# Mutational analysis of a minibinder against a bacterial deaminase domain protein

The target is a bacterial CMP/dCMP-type deaminase domain-containing protein.

Target sequence: MIEYHELDDKDRDLIRAASEAIERNYSDPRHTVGAAVLCSSGTIHVGVNVECCGYGPCAEPIAIGRAITEGEREIERIVAVSGPSEPHSVLSPCGNCRQLLYDYAPECWVILPQASRIVKIRARYLLPHAYGDSD

Starting binder sequence: GPFEILYLLTQYFGNPQLSNRYKEDGKNYVTYMFWKGKYELYLVIELDKDNKIKGYDDQYFFVYDEEKDIWKEIDVDEDNVEEVLKKYIKKQ

This is the structural model for those sequences.
């Protein structure tokens, strides 16, 4: 069942963490996106994108990779934001990140924009042809 | 107007934390998200083709009801937003 959910305090803390990560490290074009993951343990890990020479890992895999490196087994929530300062733009994951989340953490909540609102949805519903998808 | 409403909201919520530009039915919009404690507001502004503010479109105001553990939408419009906010949020 596809459901879009309103944000709660954990989501807002996660947005703040991603925002602070990119605020500290913003350097156009090398670092323009910050991401944060909330693990089932309650720990938050962050990442920023690393742009280089026609290839550059997104912020989301970096935050996920950090969590895995620290021994976390489950990702509960993830968000990515861009821009040097508030208000940050909330970003939907790109296709590669959607596939990563689908394969690795399909039950993870992904915070993303939906027209006039900012909401969360399970990662399993982010791939093309997801039920209730309004793209 | 939309500048006055945006300024008003910053007096109650502070600066918006997030924004999102999007297109819908051939029109351009920006949403600003404000939150403070158990209060959350989205302000939707229509943009013209040059990305300049064309007008206020809509708003959604939510208050968390701790006793029922639900978010409750409170009706607001352009003409009554400050009077409604005063019931819930102390200015500044």
């Amino acid at each position: 069942m596809i459901e879009y959910h309103e944000l709660d305090d954990k989501d807002r803390d996660l947005i703040r963490a991603a925002s602070e990560a990119i605020e500290r490290n913003y350097s156009d074009p090398r670092h323009t996106v910050g991401a944060a993951v909330l693990c089932s343990s309650g720990t938050i890990h962050v990442g920023v994108n690393v742009e280089c020479c026609g290839y550059g890992p997104c912020a989301e895999p970096i935050a996920i990779g950090r969590a895995i490196t620290e021994g976390e087994r489950e990702i509960e929530r993830i968000v990515a934001v861009s821009g040097p300062s508030e208000p940050h733009s909330v970003l939907s994951p790109c296709g590669n990140c959607r596939q990563l989340l689908y394969d690795y953490a399909p039950e993870c909540w992904v915070i993303l924009p939906q027209a006039s609102r900012i909401v969360k949805i399970r990662a399993r519903y982010l791939l093309p042809h997801a039920y209730g998808d309004s793209d | 107007g939309p500048f006055e409403i945006l300024y008003l909201l910053t007096q109650y919520f502070g600066n918006p934390q997030l924004s999102n530009r999007y297109k819908e039915d051939g029109k351009n919009y920006v949403t600003y998200m404000f939150w403070k404690g158990k209060y959350e507001l989205y302000l939707v502004i229509e943009l013209d083709k040059d990305n300049k503010i064309k007008g206020y479109d809509d708003q959604y105001f939510f208050v968390y009801d701790e006793e029922k553990d639900i978010w409750k939408e409170i009706d607001v419009d352009e003409d009554n937003v400050e009077e409604v906010l005063k019931k819930y949020i102390k200015k500044q």

All structures and effects on binding are computed with a model rather than measured.

## 1. Tyr22Gln and Phe62Tyr

In the starting binder, the first template, Tyr22 (strand 1) rests on target Ala115 and Ser116, and Phe62 (strand 4) on target Arg117. Together, the mutations are predicted to be harmful. Both positions keep their partners and Tyr62 adds a hydrogen bond to Arg117, but other strand 1 contacts rearrange. Neither mutation can be blamed individually.

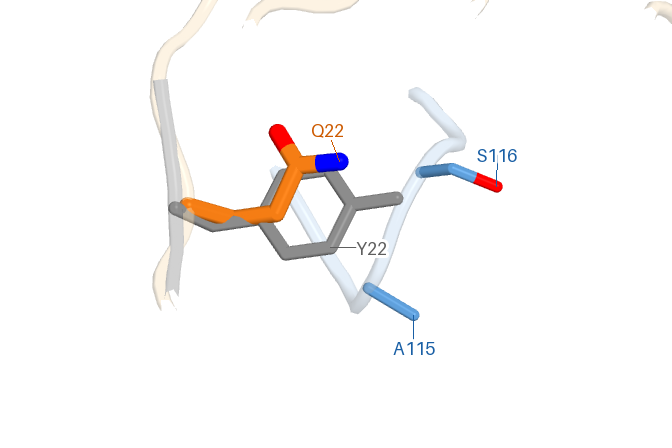
Tyr22Gln beside target Ala115 and Ser116, with the old side chain gray, the new one orange and target residues blue. These views use one predicted model apiece and draw its polar contacts as dashes; the text counts only contacts that most of the models share.

## 2. Leu18Phe

Binder Leu18, on strand 1, sits among target Ile15, His88, Val90 and Ile118. Predicted affinity falls with phenylalanine. The ring loses Ile118, and binder Pro16 and Tyr32 leave target Pro87, suggesting that the extra bulk fits this largely nonpolar patch poorly.

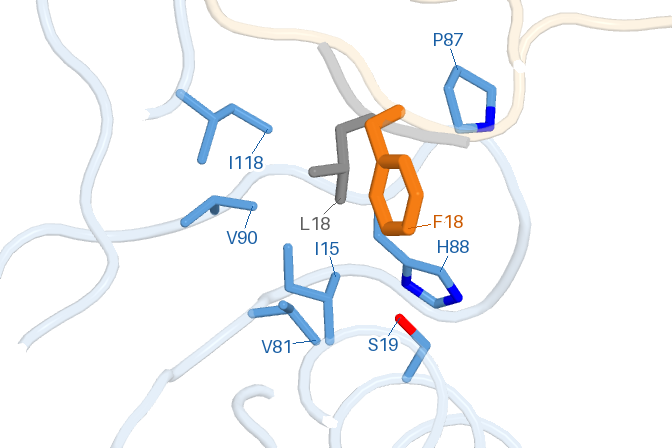
Leu18Phe among target Ile15, Pro87, His88, Val90 and Ile118.

## 3. Tyr60Ile

Binder Tyr60, on strand 4, lies against target Arg117. The mutation is predicted to be harmless but no improvement, so the template keeps tyrosine. Isoleucine only grazes target Ser116 and Arg117, implying that the ring contributes little.

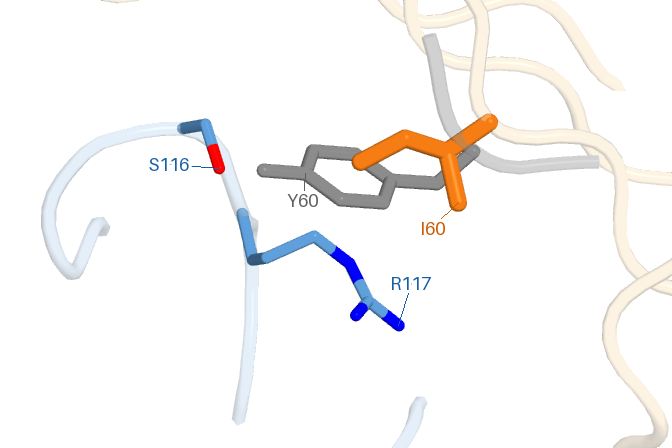
Tyr60Ile near target Ser116 and Arg117.

## 4. Gln17Lys

Binder Gln17, on strand 1, hydrogen-bonds with target His88, backbone to backbone. Lysine is predicted to stabilize the complex, and this variant becomes the template. The bond persists, while binder Ser19 and Asn20 gain hydrogen bonds to target Ser89 and Val90, respectively, and Asn20 releases target Ala115. Attraction to nearby target Glu86 may contribute, although no steady salt bridge appears.

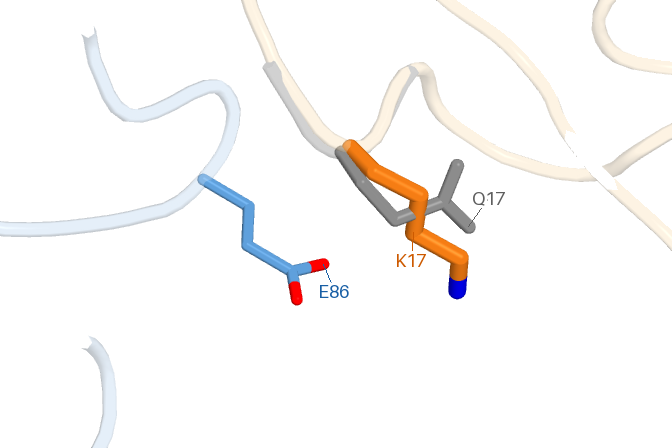
Gln17Lys near target Glu86.

## 5. Thr10Glu and Met33Ile

Binder Thr10 (helix 1) has no lasting target contact, whereas Met33 (strand 2) touches target Leu7 and Ile118. Predicted affinity rises, and both mutations join the template. Glu10 remains outside the interface, Ile33 keeps only Ile118, and binder Trp35 picks up Leu7. Branched isoleucine may suit the strand, but the two effects cannot be separated.

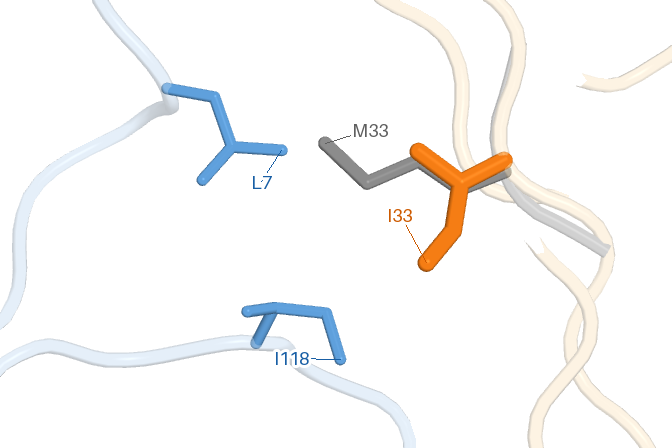
Met33Ile with target Leu7 and Ile118.

## 6. Tyr22Ala

The ring of binder Tyr22 covers target loop residues Ala115 and Ser116. Trimming it to alanine is predicted to destabilize the complex. Only the Ala115 contact survives, so a methyl group is probably too small to cover this loop.

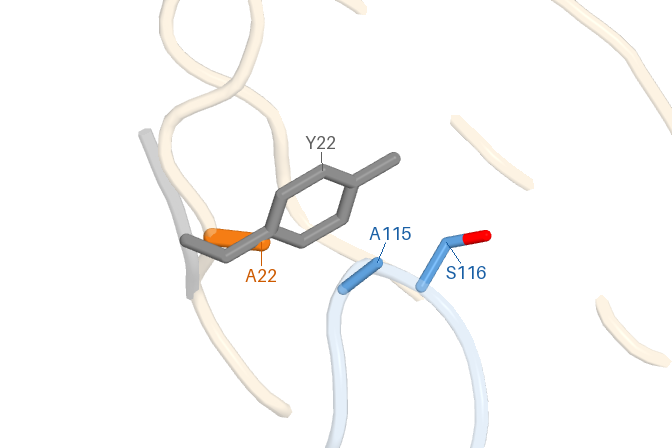
Tyr22Ala beside target Ala115 and Ser116.

## 7. Lys17Asp and Trp71Tyr

Binder Lys17 pairs with the backbone of target His88, and Trp71 (strand 5) leans on target Glu6. Predicted affinity falls sharply. Asp17 retains the pairing but brings negative charge close to target Glu86, while Tyr71 makes no persistent contact. Both repulsion and lost packing are plausible causes.

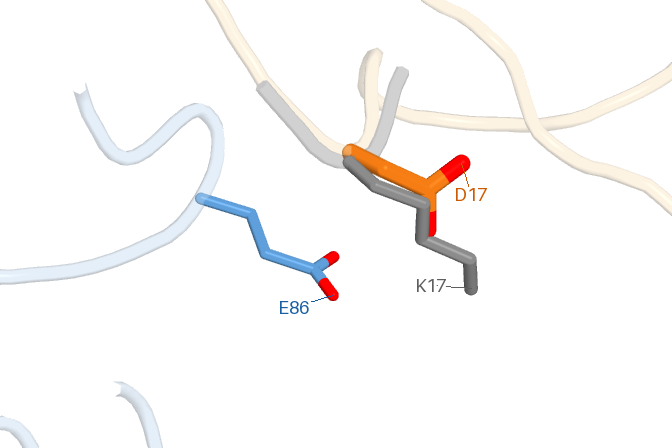
Lys17Asp near target Glu86.

## 8. Pro16Lys

Binder Pro16, in the loop before strand 1, nestles against target Pro87. The mutation is predicted to be very harmful. The variant cannot be placed reliably on the target, leaving its contacts unknown. Proline's rigidity may help align the strand that follows.

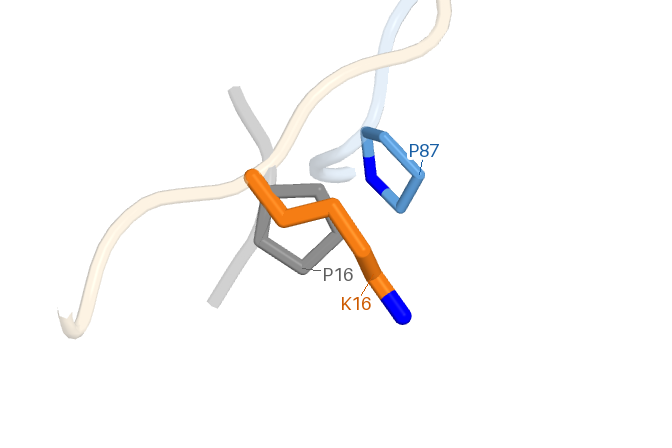
Pro16Lys near target Pro87, with the variant superimposed on the template's pose.

## 9. Phe62Val and Trp71Tyr

Binder Phe62 and Trp71 both touch target Glu6, and Phe62 also reaches target Arg117. The pair of mutations is predicted to destabilize the complex. Tyr71 holds on to Glu6, but Val62 has no steady partner. Reduced aromatic surface is a likely cause, though this variant isolates neither mutation.

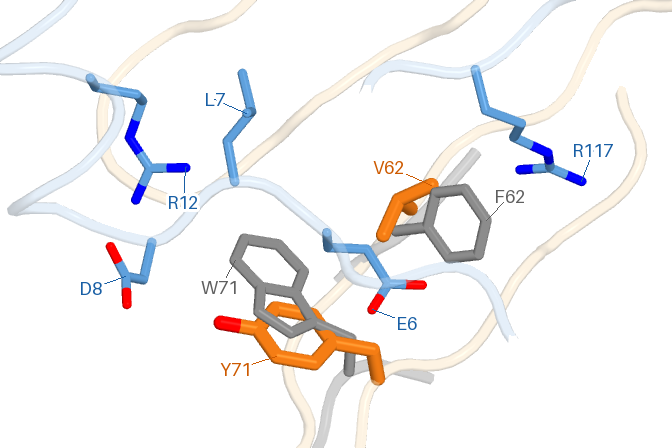
Phe62Val and Trp71Tyr with target Glu6, Leu7, Asp8, Arg12 and Arg117.

## 10. Lys17Gln

This mutation returns binder Lys17, the backbone partner of target His88, to its starting identity. The reversal is predicted to be strongly harmful. The backbone bond remains, but binder Glu40 loses contacts with target Glu6 and Leu7. Positive charge near target Glu86 appears preferable, consistent with variants 4 and 7, although local contacts do not explain the size of the effect.

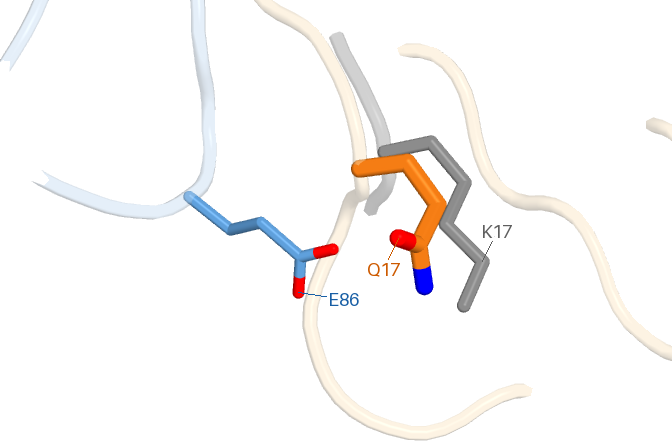
Lys17Gln near target Glu86.

## 11. Asn20Ile

Binder Asn20, on strand 1, touches target Ser89 and Val90 and hydrogen-bonds to the latter's backbone. With isoleucine, predicted affinity falls. The new side chain instead meets target Pro113, Arg117 and Ile118, and this packing apparently fails to replace the amide's hydrogen bond.

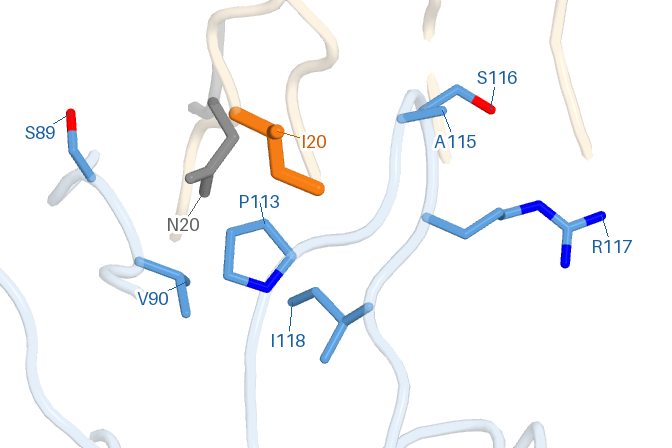
Asn20Ile among target Ser89, Val90, Pro113, Arg117 and Ile118.

## 12. Phe62Val

Binder Phe62, which spans target Glu6 and Arg117, now changes alone. Valine is predicted to be harmful. It reaches only Arg117, and binder Gly37 loses its backbone hydrogen bond to target Arg12. The side chain seems too short to bridge the two target loops.

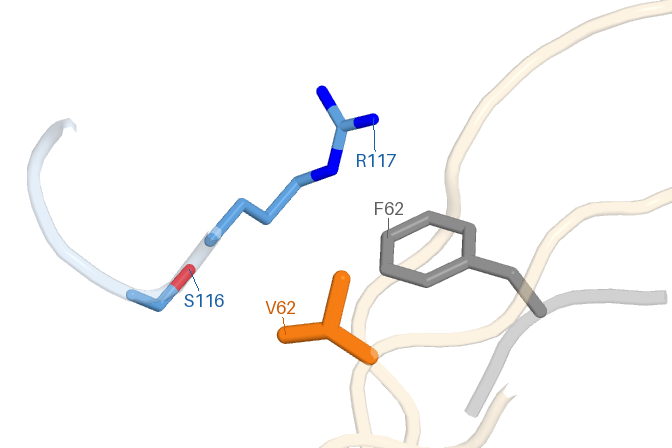
Phe62Val near target Ser116 and Arg117, with the template superimposed on the new pose.

## 13. Trp35Phe

Binder Trp35, on strand 2, lies across target Leu7 and the target's helical Arg12 and Ile15. The smaller ring is predicted to destabilize the complex. Phenylalanine retains only Arg12, suggesting that the indole's breadth is needed to reach the nonpolar neighbors.

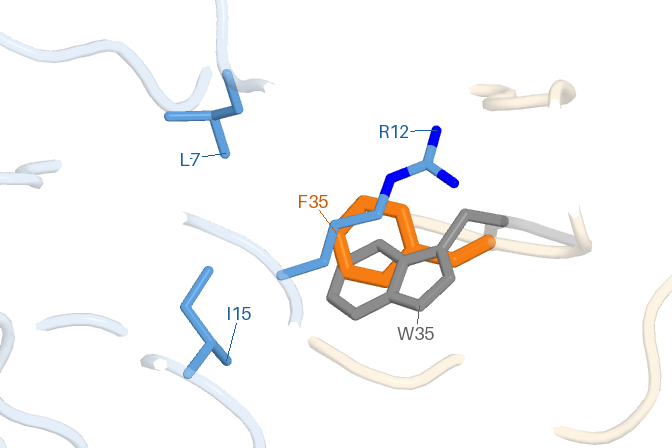
Trp35Phe with target Leu7, Arg12 and Ile15.

## 14. Trp71Ile

Binder Trp71 rests against target Glu6. Predicted affinity falls when isoleucine replaces it. Ile71 merely brushes target Leu7, and binder Gly37 and Glu40 lose hydrogen bonds to target Arg12 and Leu7, respectively. The large ring may steady this part of the interface.

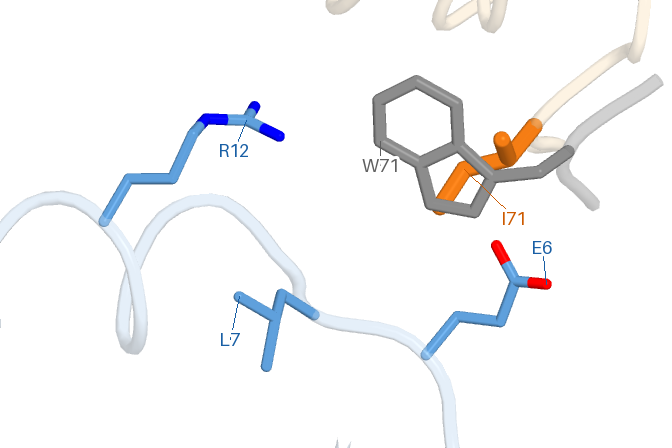
Trp71Ile with target Glu6, Leu7 and Arg12.

## 15. Glu40Asn

Binder Glu40, on strand 3, forms a salt bridge with target Arg12, touches target Glu6 and Leu7, and hydrogen-bonds to the Leu7 backbone. Asparagine is predicted to be helpful and enters the template. It keeps that backbone bond and hydrogen-bonds to both Glu6 and Arg12, which also gain bonds from binder Tyr42 and the binder Tyr39 backbone, respectively. A neutral amide probably suits these oppositely charged neighbors better than a carboxylate, which attracts one but repels the other.

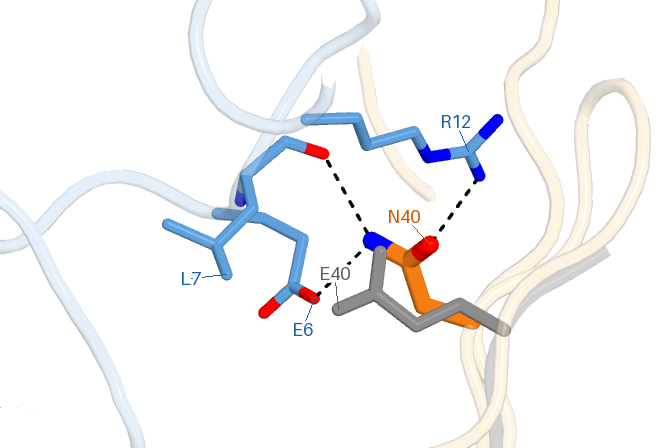
Glu40Asn with target Glu6, Leu7 and Arg12.

## 16. Ile33Leu and Lys38Glu

Binder Ile33 contacts target Ile118, while binder Lys38, in a loop, skims target Arg12. The combination is predicted to destabilize the complex. Contacts at both positions are unchanged, but binder Ser19 and Asn20 rearrange their hydrogen bonds along target Ser89 and Val90. The contacts do not reveal which mutation is responsible.

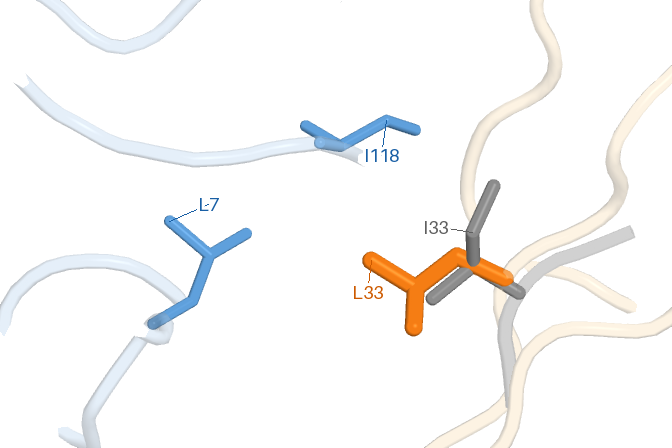
Ile33Leu with target Leu7 and Ile118.

## 17. Phe62Met

Binder Phe62 still bridges target Glu6 and Arg117 in this template. Predicted affinity falls with methionine. It makes only glancing contact with target Ser116, and binder Gly37 and Tyr39 lose their backbone bonds to target Arg12. As with valine, the likely cost is the loss of a flat, rigid packing surface.

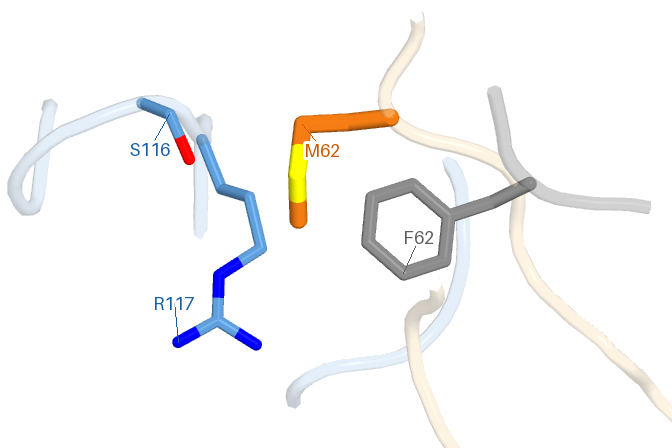
Phe62Met near target Ser116 and Arg117, with the template superimposed on the new pose.

## Final design

Variant 15 is the best overall, carrying Thr10Glu, Gln17Lys, Met33Ile and Glu40Asn. Its predicted affinity is far above that of the starting binder, and its interface is modeled with confidence.

Final binder sequence: GPFEILYLLEQYFGNPKLSNRYKEDGKNYVTYIFWKGKYNLYLVIELDKDNKIKGYDDQYFFVYDEEKDIWKEIDVDEDNVEEVLKKYIKKQ

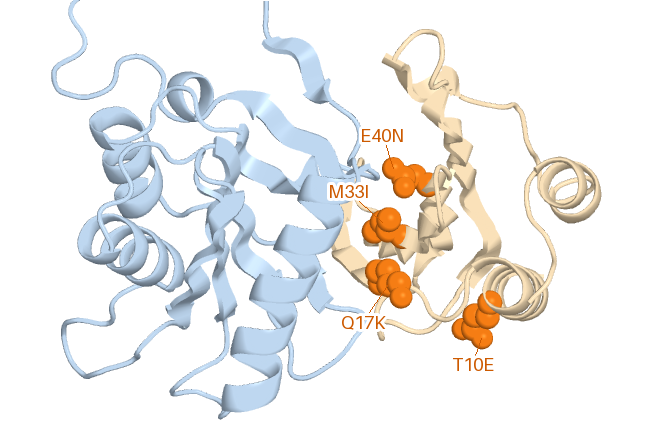
The final complex, with the target pale blue, the binder pale orange and side chains that differ from the start as orange spheres.

## What the target wants from a binder

The predictions favor a binder strand paired with target His88 through Val90. Along it they prefer a rigid Pro16 at the entrance, a positive Lys17 near target Glu86, a medium-sized hydrophobic Leu18 and a hydrogen-bonding Asn20. At binder position 40, they favor a neutral amide between target Glu6 and Arg12.

Broad aromatic side chains supply much of the modeled packing: binder Tyr22 on target Ala115 and Ser116, Trp35 on target Arg12 and Ile15, Phe62 on target Glu6 and Arg117, and Trp71 on target Glu6 and Leu7. Binder Tyr60 tolerates isoleucine, and Ile33 is supported only in combination with Glu10. Binder Thr31 and Tyr42 hydrogen-bond to the target backbone but remain untested.

The predictions argue against shrinking the rings at binder positions 22, 35, 62 and 71, placing phenylalanine at 18 or isoleucine at 20, removing the positive charge at 17, and replacing Pro16 with lysine. An added salt bridge alone is a poor guide, since binder Lys17 forms one with target Glu86 in several variants whose predicted affinity falls.